Scientist: Which surface of the target does this binder cover? The target is a Zn-dependent protease from Verrucomicrobiota, possibly a single domain of it, and the binder is a 91-residue minibinder.

Target sequence: MPARPSFEKLHALARAEVEATLADLPPDLREKARALPVTYEPCPTPEMVDDHIAPDTLGLFCGEALNDPPSLHPIPNQILLFLEPLWDFAGSDEEIYLDEIHTTYLHELGHYFGLDEDDLAERDLD

Starting binder sequence: GKYMNDKELLIFRKAHRTIYLAYKKYGDEFSPELREAVERAFEISKRIRKTFFIADLEDVEEFYKIFGKVLPFLAEKDPEAYREVLEDLAQ

Co-folded model of the target and the binder:
């Protein structure tokens, strides 16, 4: 398997992509998104895996989710991005990695904005 | 638009990745029709992401029609990559 870039490189790429994604948001959403910290990890911790987080998880919104039970960890509201799984998902391709960072960030941000609750309610009405 | 759940999102990400890899590696070998379709798939993907994955049904249907055109191309051009895609989609 090809050697993975250093975490420092993966992290720098991810931070730049998250910032670019933030800059492209409408200003109202951008201000709300900036209030939610993004934490970059190599992969889920052993404690997370013991707590049933898949080891290949790409990202996670932590904190009070409107449609989920309270967090099992004393982790503040934040988005976690797991960079080694993201790189592996991208098949060792930097452009795809950046695209997956963009996609994962927006998906977890959608949880923060409560998009899941609106969609779940609509689906229940079907 | 309908919000994509986690399962639908994973399938979408895998299909998008497949289209992108095929385009990057073999884009110069696409027929004009396939190239145009793949470029439409990229525009659809961009649109879906801008709506925080609240996707229009017509967009989702067109995206997967395009994915269905890329798979036979990949099967002929890169059978090993095709096999890997099928294994990945098998979940």
């Amino acid at each position: 398997m090809p050697a993975r870039p250093s975490f420092e490189k993966l992290h720098a790429l991810a931070r730049a992509e998250v910032e670019a994604t933030l800059a492209d948001l409408p200003p109202d959403l951008r201000e709300k998104a900036r209030a939610l910290p993004v934490t970059y990890e190599p992969c889920p911790t052993p404690e997370m895996v013991d707590d049933h987080i898949a080891p290949d998880t790409l990202g996670l919104f932590c904190g009070e989710a409107l449609n989920d039970p309270p967090s099992l960890h004393p982790i503040p509201n934040q988005i976690l991005l797991f960079l080694e799984p993201l790189w592996d998902f991208a098949g060792s391709d930097e452009e795809i990695y950046l695209d997956e960072i963009h996609t994962t960030y927006l998906h977890e941000l959608g949880h923060y904005f409560g998009l899941d609750e609106d969609d779940l309610a609509e689906r229940d009405l079907d | 638009g309908k919000y994509m759940n986690d399962k639908e999102l994973l399938i979408f990400r895998k299909a998008h990745r497949t289209i992108y890899l095929a385009y990057k590696k073999y884009g110069d070998e696409f027929s004009p029709e396939l190239r145009e379709a793949v470029e439409r798939a990229f525009e659809i993907s961009k649109r879906i992401r801008k709506t925080f994955f609240i996707a229009d049904l017509e967009d989702v249907e067109e995206f997967y029609k395009i994915f269905g055109k890329v798979l036979p191309f990949l099967a002929e051009k890169d059978p090993e990559a095709y096999r890997e895609v099928l294994e990945d989609l098998a979940q």

Colleague: It covers a largely helical face. One end is greasy, lined by target L25, L29, L106, L109, F113 and L115. The middle offers T103, T104 and H107, and the other end mixes F89 and I96 with acidic D93, E95, D99 and E100. The binder lays its first helix along this face and adds the end of its second helix and the following loop. All structures and binding outcomes here are inferred by computation, not observed.

Scientist: Each round tests a binder mutation against the running best, initially the starting design. What does F52Q do?

Colleague: It is predicted to be damaging. F52, in the loop after the second helix, nestles among target L25, L29, L106, L109, F113 and L115. With glutamine, the binder has no reliable modelled placement. A polar amide is probably a poor match for such oily surroundings, and F52 stays.

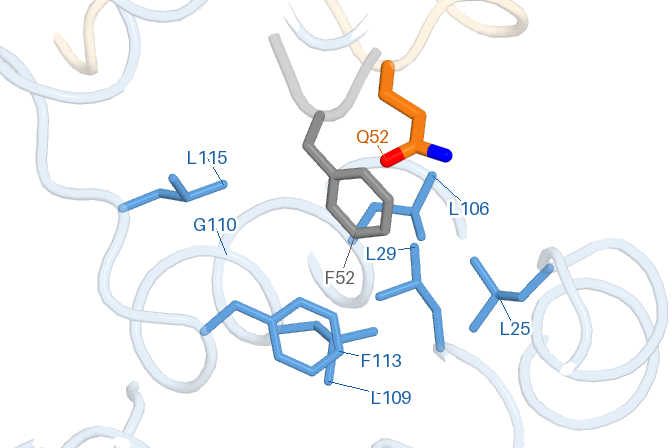
Binder mutation F52Q near target L25, L29, L106, L109, F113 and L115, with the old side chain gray, the new one orange and target residues blue. Only one of the repeated predictions is pictured each time, with dashes for its possible hydrogen bonds; the description keeps to bonds found in a majority of the models.

Scientist: And R17L, in the first helix?

Colleague: That is predicted to be harmful. The arginine hydrogen-bonds to the backbone of target F89 and rests against F89 and I96. Leucine cannot make that bond, but the complex becomes too uncertain to say whether this is the cause. R17 is kept.

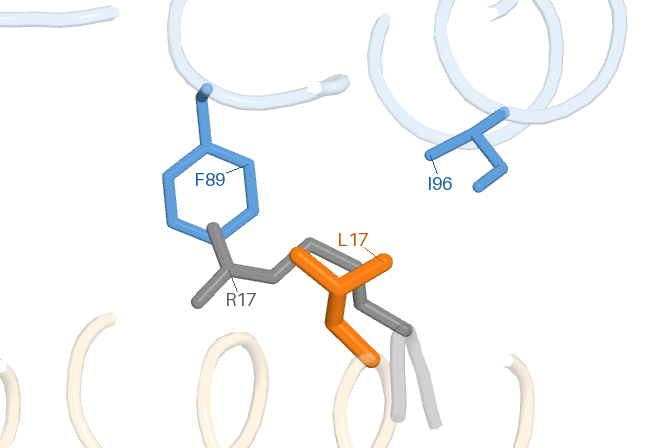
Binder mutation R17L with target F89 and I96.

Scientist: What about Y3L, in the N-terminal loop?

Colleague: Y3L is predicted to be highly advantageous and becomes the running best. The tyrosine lies against target L115 and D116, whereas the leucine finds no lasting partner. Elsewhere, the backbone of binder G1 gains a hydrogen bond to target E117, binder R13 reaches target L58, and binder Y20 trades target E95 for D99. Removing the ring may let the binder settle better, though the leucine's own contacts do not explain the gain.

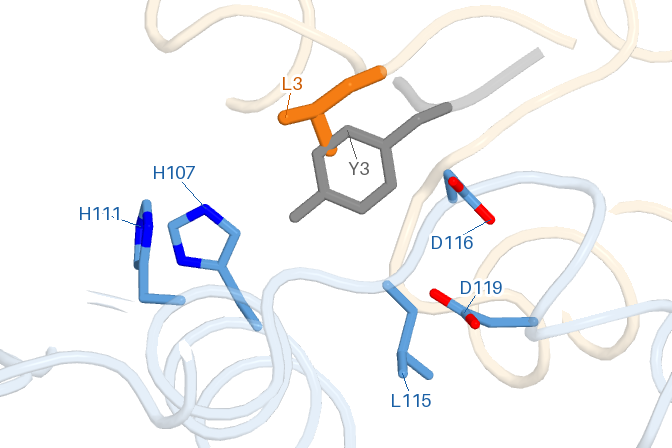
Binder mutation Y3L with target H107, H111, L115, D116 and D119.

Scientist: How does L9F fare in the first helix?

Colleague: It is predicted to be helpful, so it joins L3 in the running best. Leucine touches only target H107, while phenylalanine spreads over T103, T104 and H107. The broad ring plausibly covers this stretch of helix more fully. Binder I54 also meets target L115, and binder R13 lets go of target L58.

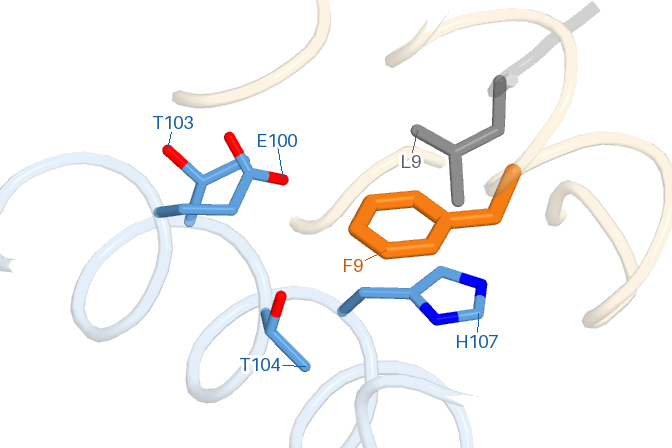
Binder mutation L9F with target E100, T103, T104 and H107.

Scientist: What happens with F52V?

Colleague: The mutation is predicted to be severely damaging and is dropped. The phenylalanine sits in its greasy pocket, here also touching target L125, but with valine no dependable binding arrangement emerges. Valine is hydrophobic yet short, which suggests the pocket needs reach as well as greasiness.

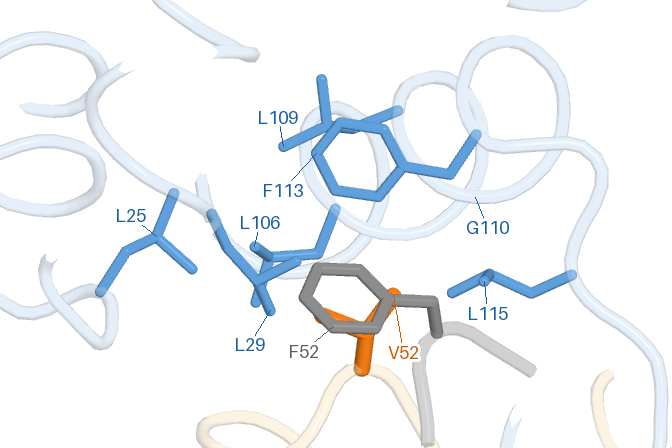
Binder mutation F52V with target L25, L29, L106, L109, G110, F113 and L115.

Scientist: And its loop neighbour, with F53G?

Colleague: F53G is predicted to be very harmful. The ring leans on target T103 and H107, and glycine keeps no consistent contact. Nearby, binder F52 gains target L120 as binder T51 loses it, and binder I54 shifts from target L115 to E117. Binder R13 also leaves target F89. Glycine probably both removes a packing surface and loosens the loop, so F53 remains.

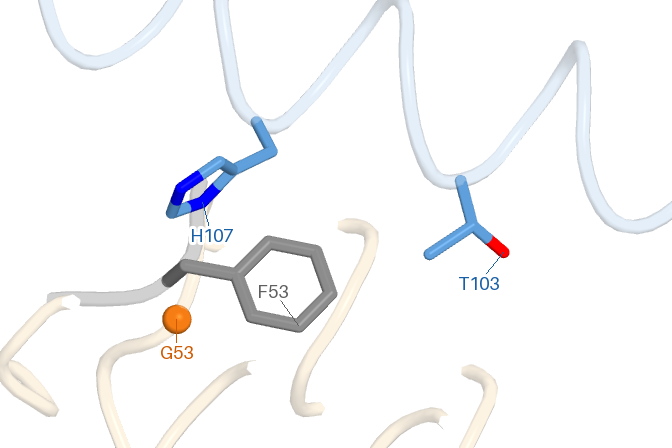
Binder mutation F53G with target T103 and H107.

Scientist: Back in the first helix, what does F9Q do?

Colleague: It is predicted to be strongly damaging, and F9 stays. Glutamine hydrogen-bonds to target H107 but gives up the ring's packing across T103, T104 and H107. Binder G1 loses its bond to target E117, and binder R13 its contact with target F89. The new polar link apparently cannot replace the broad coverage.

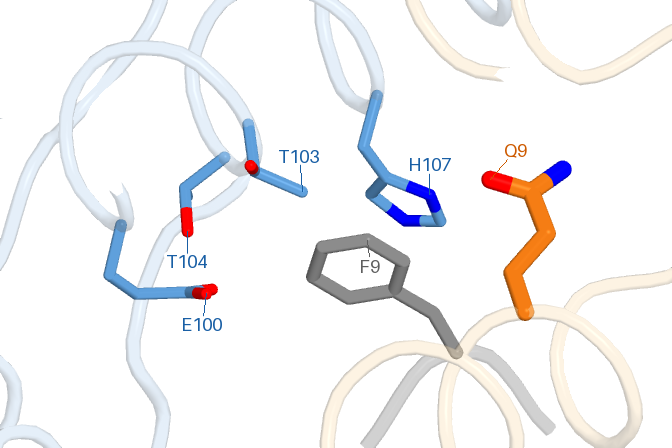
Binder mutation F9Q with target E100, T103, T104 and H107.

Scientist: One helical turn along, how about R13Q?

Colleague: This one is predicted to be advantageous and enters the running best alongside L3 and F9. Arginine forms salt bridges with target D99 and E100 and touches F89, E100 and T103. Glutamine still lies against F89 and E100, and hydrogen-bonds to E100 and T104. Binder I54 also picks up target D116. A shorter, neutral side chain may fit here more comfortably, with less cost for shedding water than a charged one.

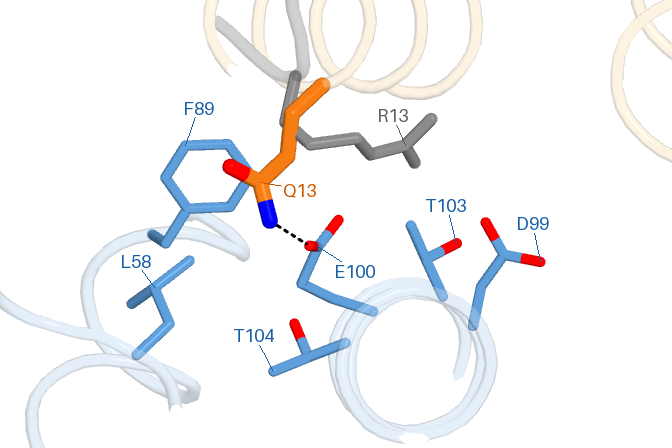
Binder mutation R13Q with target L58, F89, D99, E100, T103 and T104.

Scientist: What comes of F52G?

Colleague: It is predicted to be extremely harmful. The ring occupies its pocket, now including target G110, and without it the binder's position cannot be modelled with confidence. Glycine presumably leaves the pocket empty and the loop more flexible. The running best is unchanged.

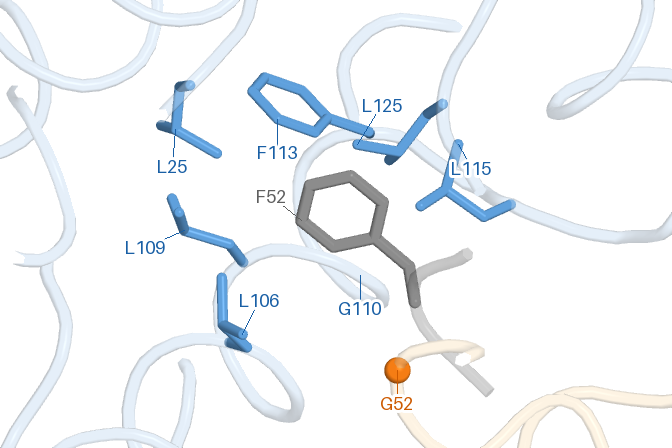
Binder mutation F52G with target L25, L106, L109, G110, F113, L115 and L125.

Scientist: And F9L, restoring the starting residue?

Colleague: The reversal is predicted to be very damaging and is not kept. Phenylalanine here covers target T103 and H107, but leucine reaches only H107. Binder H16 and Y20 lose target D99, and binder F52 loses target G110. Binder L3 gains target G110 and H111, and the backbone of binder M4 bonds to target H107, evidently without compensating. With the glutamine result, this suggests position 9 benefits from a broad ring.

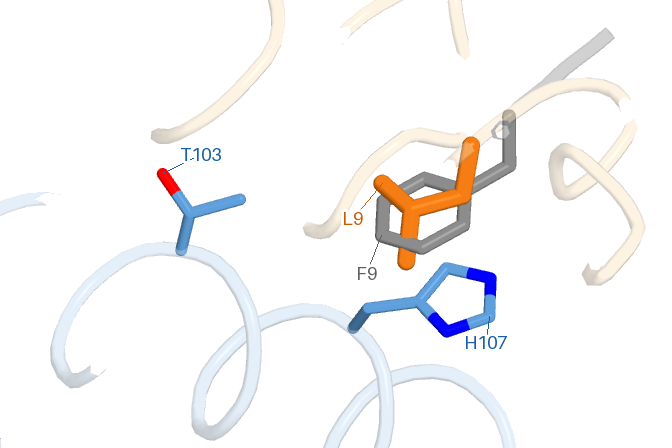
Binder mutation F9L with target T103 and H107.

Scientist: Further along that helix, what about Y20F?

Colleague: It is predicted to be harmless, with no real gain, so Y20 stays. Both rings rest on target I96 and D99. Phenylalanine adds E95, and binder K24 gains packing against target D93. The hydroxyl seems dispensable in this design.

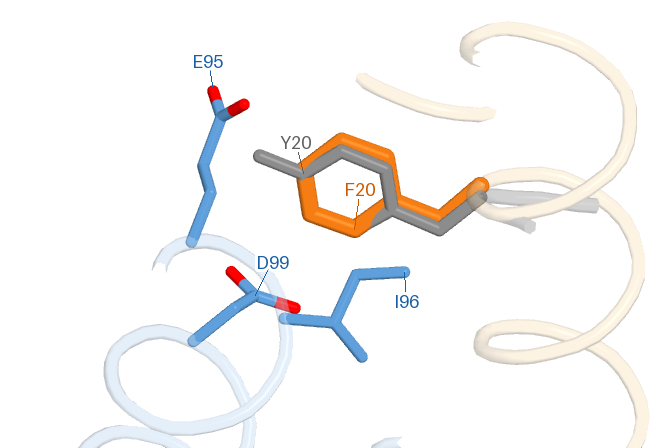
Binder mutation Y20F with target E95, I96 and D99.

Scientist: At the N-terminus, what does G1M do?

Colleague: G1M is predicted to be tolerated, leaving the design about level, and G1 is retained. The backbone hydrogen bond to target E117 survives, and methionine adds contact with E117, L120 and D126. A chain end is often mobile, which may be why these extra contacts count for little.

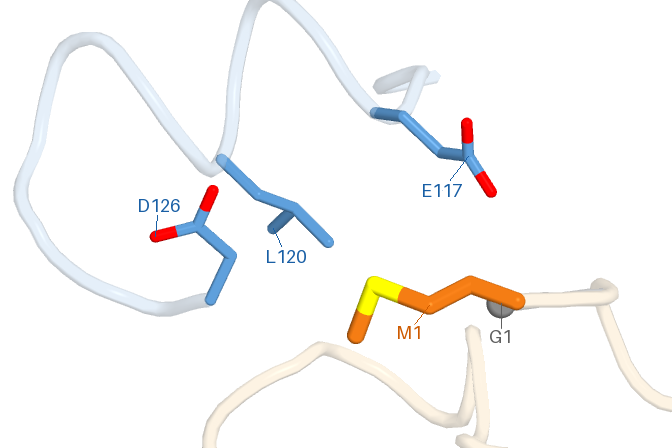
Binder mutation G1M with target E117, L120 and D126.

Scientist: And I54V, in the loop after the second helix?

Colleague: It is predicted to be neutral and is not carried forward. Isoleucine touches target L115, D116 and L120, while the shorter valine keeps only L120. Binder Q13 and H16 lose hydrogen bonds to target T104 and D99, and binder K14 leaves target F89. Meanwhile binder L3 meets target G110 and H111, and the binder M4 backbone bonds to target H107. These shifts may offset each other, or the lost contacts may matter little.

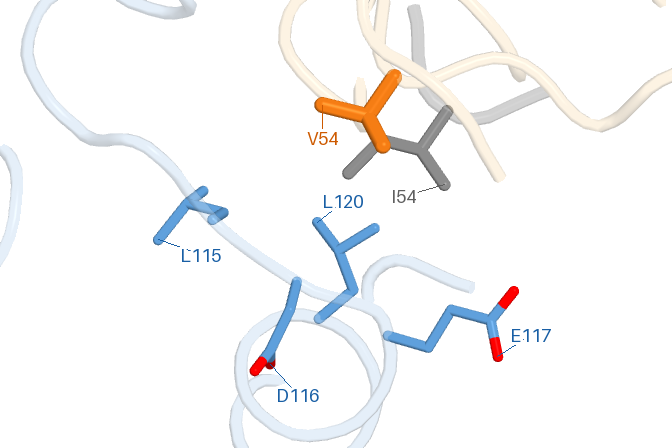
Binder mutation I54V with target L115, D116, E117 and L120.

Scientist: How does K50M turn out, near the end of the second helix?

Colleague: It is predicted to be seriously harmful, so K50 stays. Lysine only grazes target L125, and methionine merely brushes target D24, L25 and L106. Binder Q13 loses its bond to target T104, but that also happens with the neutral I54V. The contacts do not explain so large a setback.

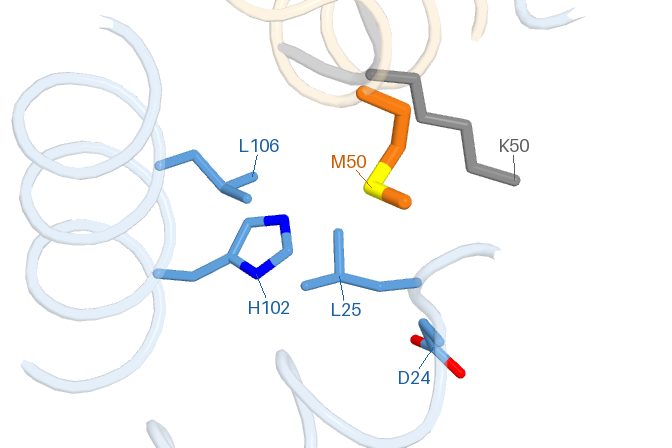
Binder mutation K50M with target D24, L25, H102 and L106.

Scientist: What about F52L?

Colleague: F52L is predicted to be damaging and is set aside. Leucine holds on to target L106 and F113 but misses L25, L29, L109, G110 and L115. Binder T51 and I54 lose target L120 and L115 respectively, and binder R17 loses its bond to the target F89 backbone. Leucine seems to fill only part of the space the ring occupies.

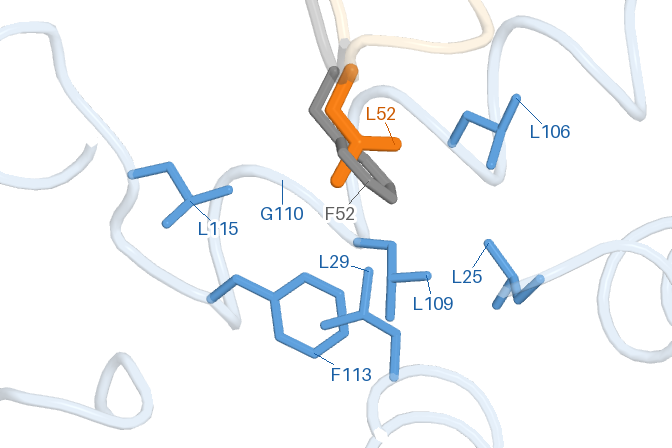
Binder mutation F52L with target L25, L29, L106, L109, G110, F113 and L115.

Scientist: And R17I, in the first helix?

Colleague: It is predicted to be tolerated, without improving on R17, which stays. Isoleucine gives up the hydrogen bond to the target F89 backbone but lies against F89 and I96. Binder Q13 loses its bond to target T104, and binder H16 and Y20 lose target D99, while the L3 and M4 contacts seen with I54V reappear. The arginine's bond therefore looks dispensable here. The harmful R17L was made in the starting design, so either side-chain shape or the other mutations could account for the difference.

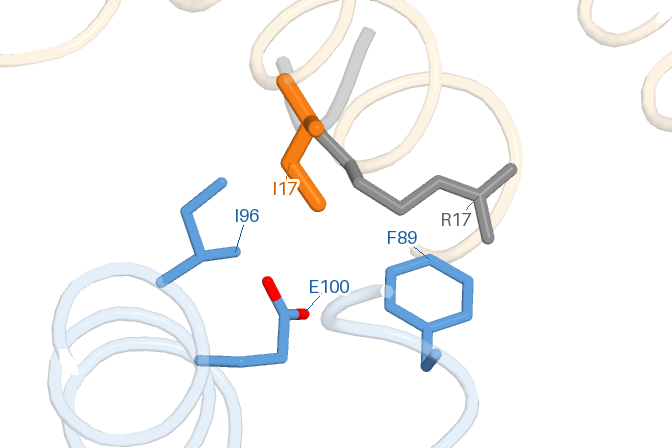
Binder mutation R17I with target F89, I96 and E100.

Scientist: Which design comes out best overall?

Colleague: The one carrying Y3L, L9F and R13Q. It is predicted to be far better than the start, with a confidently modelled interface.

Final binder sequence: GKLMNDKEFLIFQKAHRTIYLAYKKYGDEFSPELREAVERAFEISKRIRKTFFIADLEDVEEFYKIFGKVLPFLAEKDPEAYREVLEDLAQ

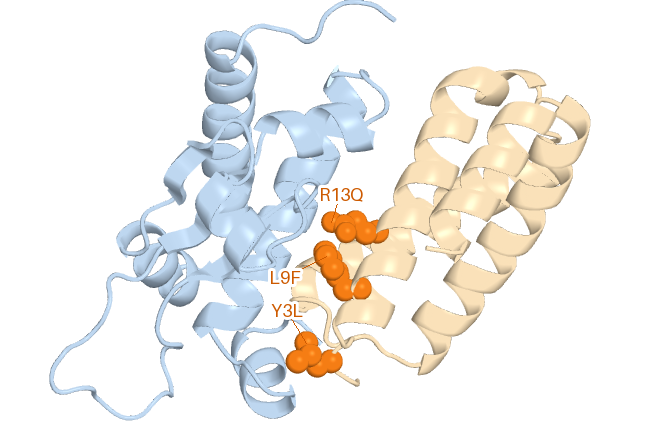
The whole final complex, with the target pale blue, the binder pale orange and side chains that differ from the start shown as orange spheres.

Scientist: So what does this target want from a binder?

Colleague: The predictions favor phenylalanine at binder position 52, filling the greasy pocket around target L106 and F113, and at positions 9 and 53, against target T103 and H107. They prefer glutamine to arginine at 13, where it hydrogen-bonds to target E100 and T104, and leucine to tyrosine at 3. Either ring tested works at 20, arginine or isoleucine at 17, and isoleucine or valine at 54, while added bulk at 1 brings nothing. Binder K24 pairs with target D93 and E95, and binder R49 with target D99, though neither is tested. The predictions disfavor smaller or polar replacements at 9 and 52, glycine at 53, methionine at 50 and, at least in the starting design, leucine at 17.